# Designing a minibinder against spore protein YabP

The target is YabP, a spore protein from Sporolactobacillus. Its binding site is built mainly from beta strands and neighbouring loops, which face a helical minibinder of 94 residues. All structures and binding effects here are inferred by computation, not observed in experiments.

Target sequence: MSQFYSSPIPNKDKPIQNQNIVVKDRKSIEITGVKHVESFDHEEFLLETVLGYLAVRGSGLKMQNLNVEQGQVLIEGHIIEISYLDDQGGEAHKGFFSKLFR

Starting binder: SPPGGVSRKDIDEFVERYAEKFKGLLTDQELENFKSYLRMLFRHVLEELHSPEPKEAKKRRFKKILKKVVAYFSEEIAENADEAYEFIDAILDQ

Co-folded model of the target and the binder:
């Protein structure tokens, strides 16, 4: 009558998605709560996040890791600016991209 | 749905097949990042299938995004992106 039992492993049924931004030495930035990576190159990333659009600007930026299922992005390079884009819709961040024909 | 529209499974299968062509051009991590980005992009295109933006405008917008991203990863990938552009069309033409 000796039985091993496993404790239930909690399942996370509800997303408790806070957003964290961790910058190390201005050389890496890890961002959680990412819904979409809208556009990026070596000088800027535009992210749609649970708290709104977020721009990361710098030089030599690389997407080091993207975990879509967990909404995490790790960007490495020289970090210059991290800005939330508060506006009334999509108009302000359209200037963030090259001119998009609408 | 019963029509032969593009599904999330179709996206995953396309991304694996398409991105593997570039295995020798990218590090393992870069390849995984490329695959992850493509899955995210095509799922976003699928989410926008019924949005009110005109279809041709959606195609141009997503293709511009894709063009920038493939060039970020490699010039050779950018020169061989026709299949990925066509997949955007396939999603939006369904």
């Amino acid at each position: 009558m000796s039985q091993f039992y496993s404790s239930p492993i909690p399942n996370k049924d509800k997303p408790i998605q806070n957003q964290n931004i961790v910058v190390k030495d201005r050389k890496s930035i890890e961002i959680t709560g990412v819904k979409h990576v809208e556009s990026f190159d070596h000088e800027e990333f535009l992210l749609e996040t649970v708290l709104g659009y977020l721009a990361v600007r710098g030089s030599g930026l690389k997407m080091q890791n993207l975990n879509v299922e967990q909404g995490q992005v790790l960007i490495e390079g020289h970090i210059i600016e991290i800005s939330y884009l508060d506006d009334q819709g999509g108009e302000a961040h359209k200037g963030f991209f090259s001119k998009l024909f609408r | 749905s019963p029509p032969g529209g593009v599904s999330r499974k179709d996206i995953d299968e396309f991304v694996e097949r398409y991105a593997e062509k570039f295995k020798g051009l990218l590090t393992d991590q870069e390849l995984e990042n490329f695959k992850s980005y493509l899955r995210m992009l095509f799922r976003h295109v699928l989410e926008e299938l019924h949005s009110p933006e005109p279809k041709e405008a959606k195609k141009r917008r997503f293709k511009k995004i894709l063009k920038k991203v493939v060039a970020y990863f490699s010039e050779e990938i950018a020169e061989n992106a026709d299949e990925a552009y066509e997949f955007i069309d396939a999603i939006l033409d369904q």

Two stretches of the target, His36 to His42 and Met63 to Glu69, offer hydrophobic side chains, acidic groups and exposed backbone to the binder's second and third helices. Each candidate is made from the current lead, the best design so far, and judged against it.

## Helix 2 and its neighbours along the strands

The predicted outcome of S36F+K68Y is a loss of binding. In the starting binder, Ser36 rests against target Leu66, while Lys68 only grazes target Ser39 and Phe40. The candidate cannot be placed reliably on the target. The aromatic rings may be hard to accommodate, but neither mutation can be blamed alone.

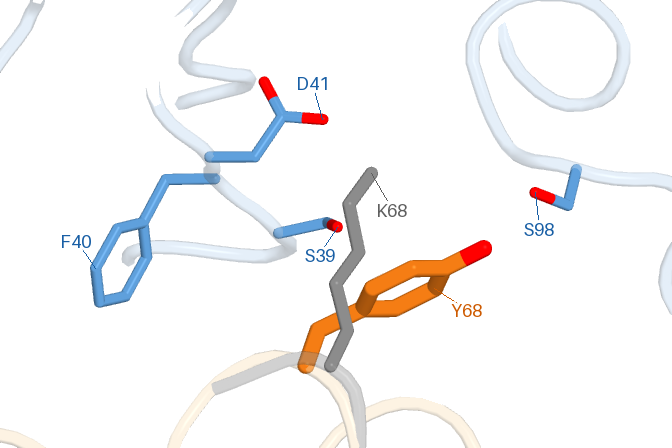
K68Y overlaid on the earlier pose near target Ser39, Phe40, Asp41 and Ser98, with the old side chain gray, the new one orange and target residues blue. Each close-up shows one of several predicted models, with close polar atoms joined by dashes; the text follows the consensus of the predictions, so the two can differ.

For R39K, the computed call is far better. Neither arginine nor lysine keeps a contact with the target here, although binder Glu47 gains a hydrogen bond to target His36. The effect may be indirect, and the contacts do not explain its size. This candidate becomes the current lead.

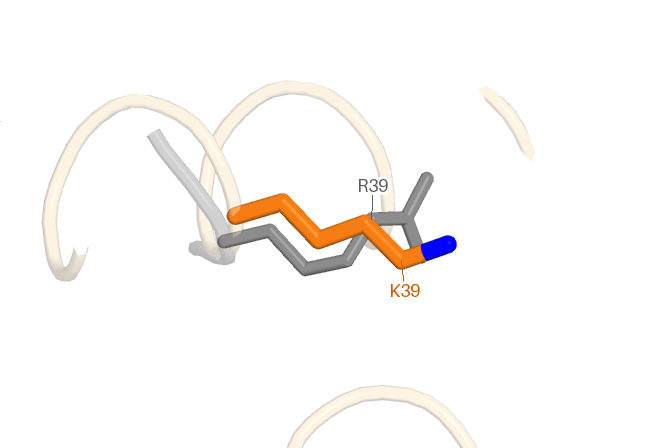
R39K, with no target residue near enough to draw.

Swapping in M40L is expected to leave a much weaker binder. Binder Met40 spans both target stretches, touching His36, Val37, Leu66 and Val68, whereas leucine reaches only Leu66 and Val68. Both residues are hydrophobic, so the likely difference is shape: methionine's long, flexible chain bridges a gap that branched leucine cannot.

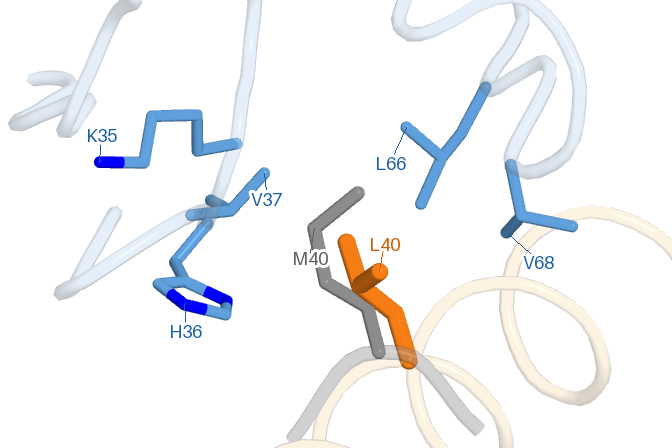
M40L among target Lys35, His36, Val37, Leu66 and Val68.

Following N33F+K68T, modelled binding is sharply reduced. In the current lead, Asn33 hydrogen-bonds to the backbone of target Met63, Gln64 and Leu66. Binder Lys68 now forms a salt bridge with target Asp41 and bonds to the backbone of target Lys99 and Leu100. Phenylalanine lacks the amide and threonine lacks the charge and reach, so either could explain why no dependable pose emerges.

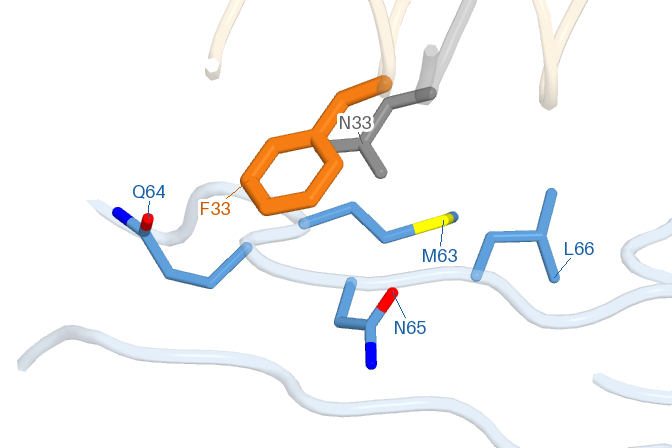
N33F beside target Met63, Gln64, Asn65 and Leu66.

If E47Q is introduced, binding is predicted to weaken. Binder Glu47 hydrogen-bonds to target His36, but glutamine makes no lasting contact. Since the two side chains are nearly the same size, the negative charge is probably what matters.

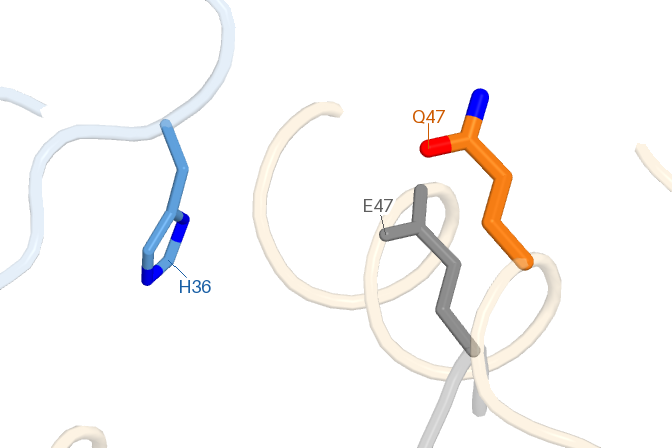
E47Q near target His36.

N33M+E47G, compared with the current lead, is predicted to reduce affinity greatly. Methionine cannot reproduce the bonds from binder Asn33 to the target backbone, and glycine removes the carboxylate facing target His36 and may loosen the helix. The binding pose is uncertain, and the two effects cannot be separated.

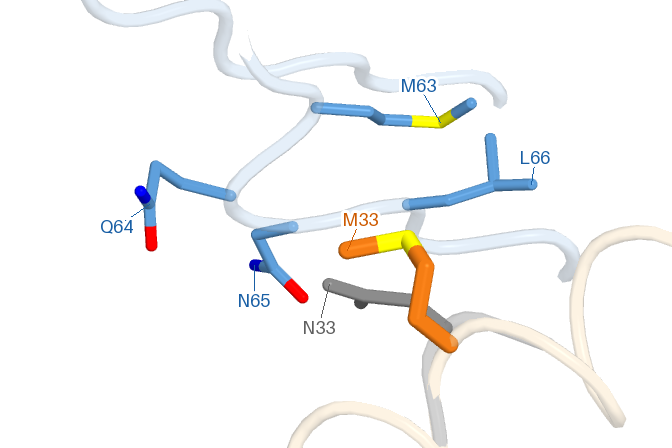
N33M beside target Met63, Gln64, Asn65 and Leu66.

## Helices 2 and 3 around target His36 to Asp41

The computed outcome of K68V is a large loss of binding. Short, uncharged valine can replace neither the salt bridge from binder Lys68 to target Asp41 nor its bonds to the target backbone, and no reliable pose results. This single mutation isolates position 68 and suggests that it needs a long, positively charged side chain.

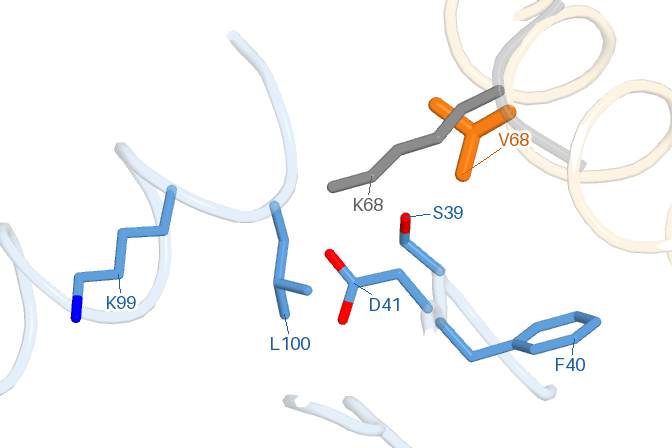
K68V overlaid on the earlier pose, with target Ser39, Phe40, Asp41, Lys99 and Leu100.

For N33I+F73P, the predicted call is far worse. Isoleucine removes the amide with which binder Asn33 grips the target backbone. Proline removes the ring of binder Phe73, which lies against target Phe40, and may also distort helix 3. Either could account for the lack of a well-defined complex.

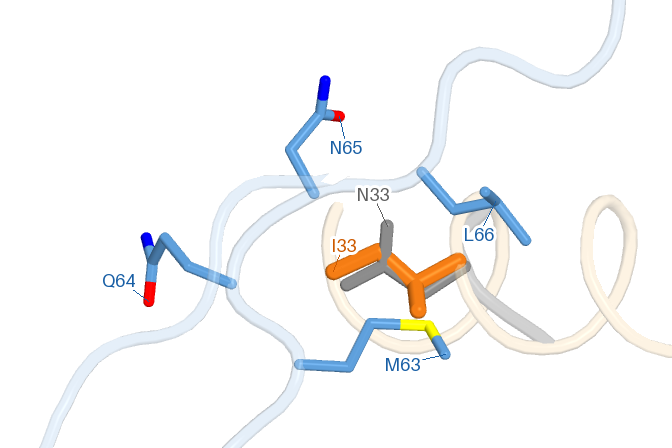
N33I overlaid on the earlier pose, with target Met63, Gln64, Asn65 and Leu66.

Swapping in H44R+A81L is expected to give a weaker binder. Like the histidine it replaces, binder Arg44 touches target His36, and it adds a salt bridge to target Glu38. Binder position 81 holds no contact before or after, while binder Tyr37 loses touch with target Val37 and Leu66. The cause is unresolved, but a new salt bridge evidently does not guarantee a better design.

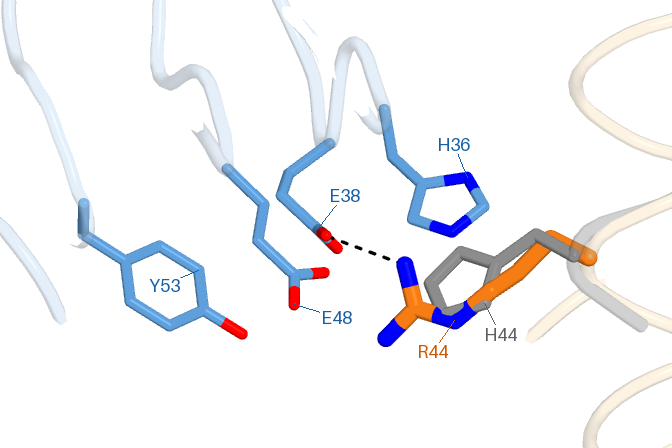
H44R with target His36, Glu38, Glu48 and Tyr53.

Following R61Y+I65R, modelled binding is greatly enhanced. Binder Arg61 has no stable partner, and Ile65 only brushes the target. In their place, Tyr61 hydrogen-bonds to target Glu38 and lies against target Phe96 and Leu100, while Arg65 forms a salt bridge with that same glutamate and bonds to the backbone of target Val37 and Glu38. Both plausibly suit a spot where an acid borders hydrophobic residues, so the credit goes to the pair. They join R39K in the current lead.

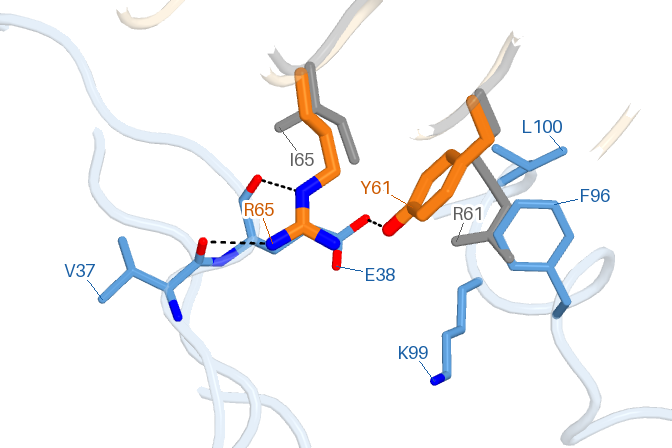
R61Y+I65R with the old binder overlaid on the new pose, near target Val37, Glu38, Phe96, Lys99 and Leu100.

## The target loop at Val68 and Glu69

If S36D is introduced, predicted binding stays about the same. Binder Ser36 bonds to the backbone of target Leu66; aspartate still touches that leucine but bonds to the backbone of target Val68. Elsewhere, some packing is gained and binder Lys68 loses its salt bridge to target Asp41. These changes may offset one another, and Ser36 is kept.

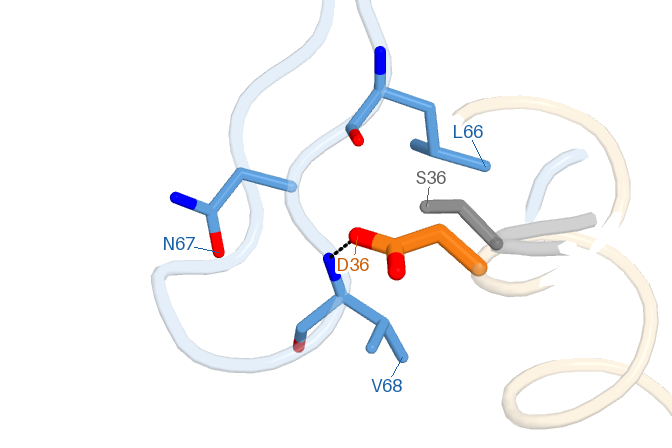
S36D beside target Leu66, Asn67 and Val68.

R43N, compared with the current lead, is predicted to reduce affinity. Binder Arg43 forms a salt bridge with target Glu69, whereas the shorter, neutral asparagine finds no regular partner. Losing that charge pair is the likely cost, even though binder Tyr61 and Phe62 gain contact with target Phe97.

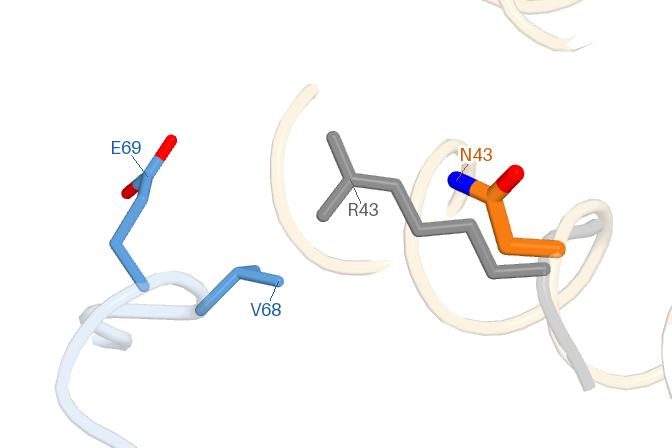
R43N near target Val68 and Glu69.

The computed outcome of R8K is no real change in binding. Binder Arg8, on helix 1, only skims target Glu69, and lysine keeps the charge without a persistent contact. Binder Tyr37 also loses contacts with target Val37 and Leu66, which suggests that these are dispensable. The current lead retains Arg8.

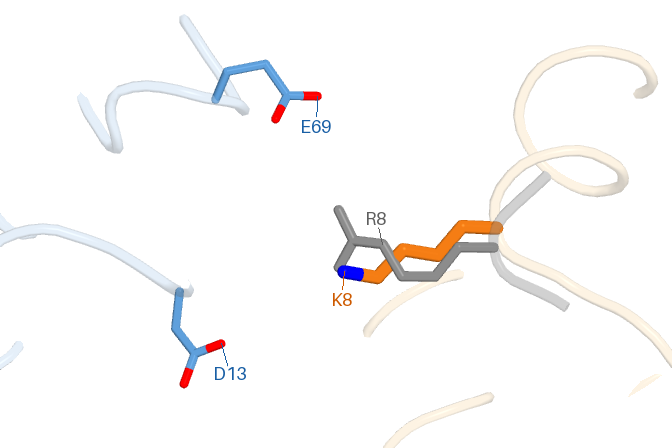
R8K with target Asp13 and Glu69.

## The strand edge at target Phe40

For V69N, the predicted call is better. Binder Val69 simply leans on target Phe40. Asparagine keeps that contact and adds hydrogen bonds to the backbone of target Glu38 and Phe40, probably because an amide, both donor and acceptor, suits an exposed strand edge. Among other shifts, binder Arg8 pairs with target Glu69 and binder Lys68 bonds to target Ser39, while binder Tyr37 lets go of target Val37 and Leu66. V69N is carried forward.

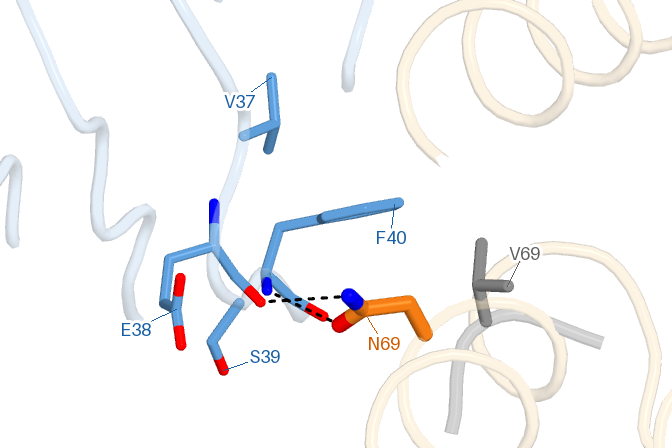
V69N beside target Val37, Glu38, Ser39 and Phe40.

Swapping in K39R+F73N is expected to leave a far weaker binder. Binder position 39 still holds no contact, but Asn73 gives up phenylalanine's packing against target Phe40, and the pose shifts. Lost aromatic packing is a tempting explanation, yet K39R also reverses an earlier large gain, so both may contribute.

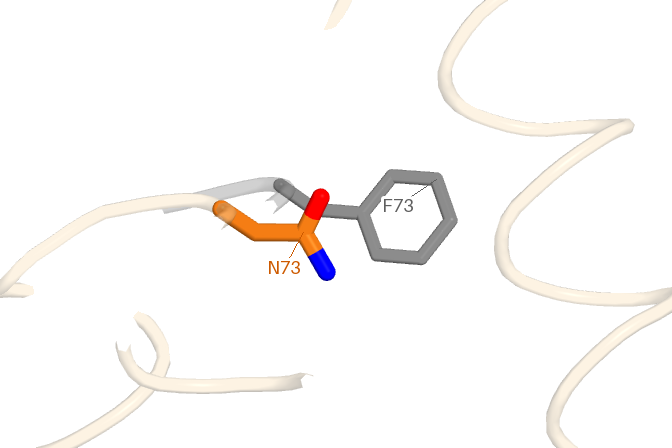
F73N with the old binder overlaid on the new pose and no target residue near enough to draw.

## The target helix and the nearby strand

Following E53I, modelled binding is essentially unaltered. Glu53, in a binder loop, touches target Phe96 and Phe97 and bonds to the backbone of the former. Isoleucine keeps only the Phe97 contact, so the hydrogen bond seems to add little. The mutation is not adopted.

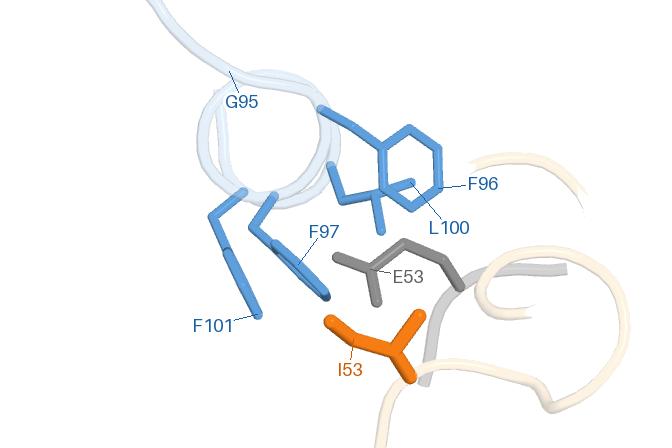
E53I near target Gly95, Phe96, Phe97, Leu100 and Phe101.

If E47D+E48M is introduced, binding is expected to stay about the same. Binder Asp47 keeps its charge but scarcely reaches target His36, and binder position 48 trades target Phe96 for Phe97. Unless the mutations compensate for each other, this fits the idea that charge at position 47 matters more than its hydrogen bond. Both glutamates remain in the current lead.

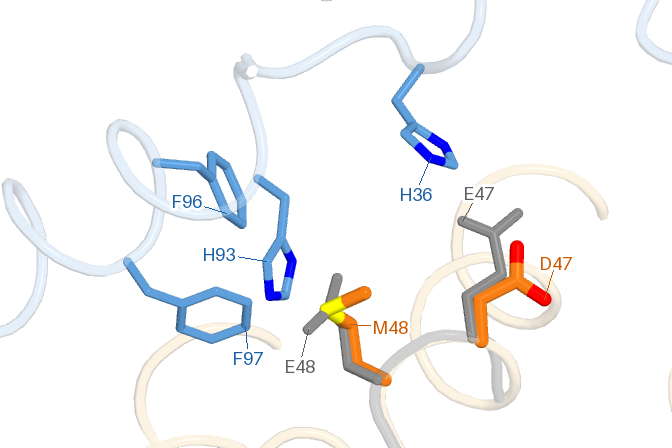
E47D+E48M with target His36, His93, Phe96 and Phe97.

H44R, compared with the current lead, is predicted to preserve affinity. Arginine maintains the contact with target His36 and forms a salt bridge with target Glu48, while binder Glu47 loses its hydrogen bond to the target. This casts some suspicion on A81L in the earlier pair, although the surrounding design has since changed. Binder His44 stays.

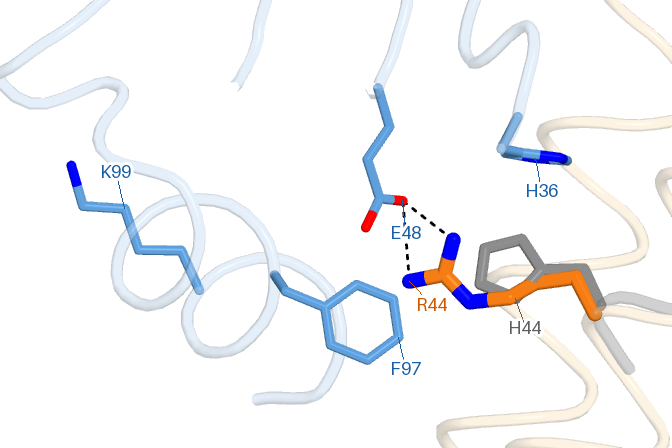
H44R with target His36, Glu48, Phe97 and Lys99.

The predicted outcome of N69I is a large loss of binding. Isoleucine still sits against target Phe40, but it cannot make asparagine's bonds to the backbone of target Glu38 and Phe40. Binder Lys68 also loses its bond to target Ser39, and binder Tyr72 parts from target Met63. With both valine and isoleucine inferior to asparagine, hydrogen bonding looks like the deciding feature, and Asn69 is kept.

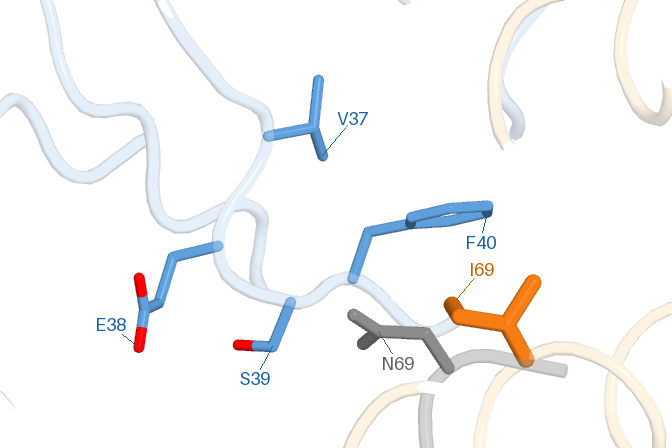
N69I beside target Val37, Glu38, Ser39 and Phe40.

## The interface as a whole

The best design carries R39K+R61Y+I65R+V69N. It is predicted to bind far better than the starting binder, and its interface is modelled with confidence.

Final binder: SPPGGVSRKDIDEFVERYAEKFKGLLTDQELENFKSYLKMLFRHVLEELHSPEPKEAKKRYFKKRLKKNVAYFSEEIAENADEAYEFIDAILDQ

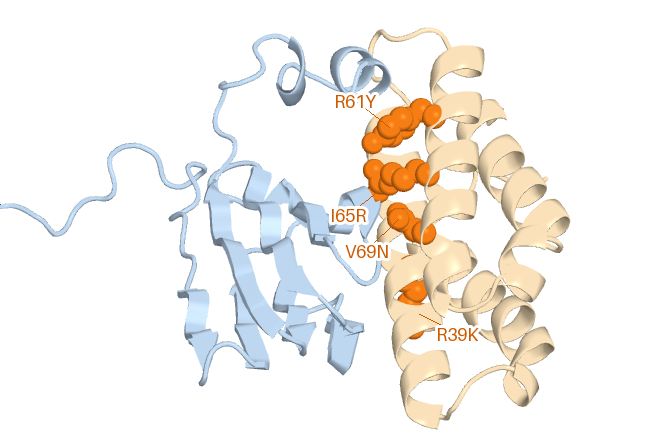
The final complex, with the target pale blue, the binder pale orange and side chains that differ from the start as orange spheres.

On binder helix 2, the predictions favor a long, flexible methionine at 40 to bridge the target's strands, arginine at 43 opposite target Glu69, and an acid at 47 near target His36. Lysine is preferred to arginine at 39, for unclear reasons. On helix 3, they favor lysine at 68 beside target Asp41, asparagine at 69 against the strand backbone, and Tyr61 with Arg65 around target Glu38. The amide of binder Asn33 and the ring of binder Phe73 also look worth keeping, although neither is tested alone.

Binder positions 8, 36, 44, 48 and 53 tolerate at least some change without predicted benefit. The changes to avoid are shortening the bridging methionine, removing the charge at binder positions 43, 47 or 68, and putting hydrophobic side chains where an amide bonds to the target's backbone.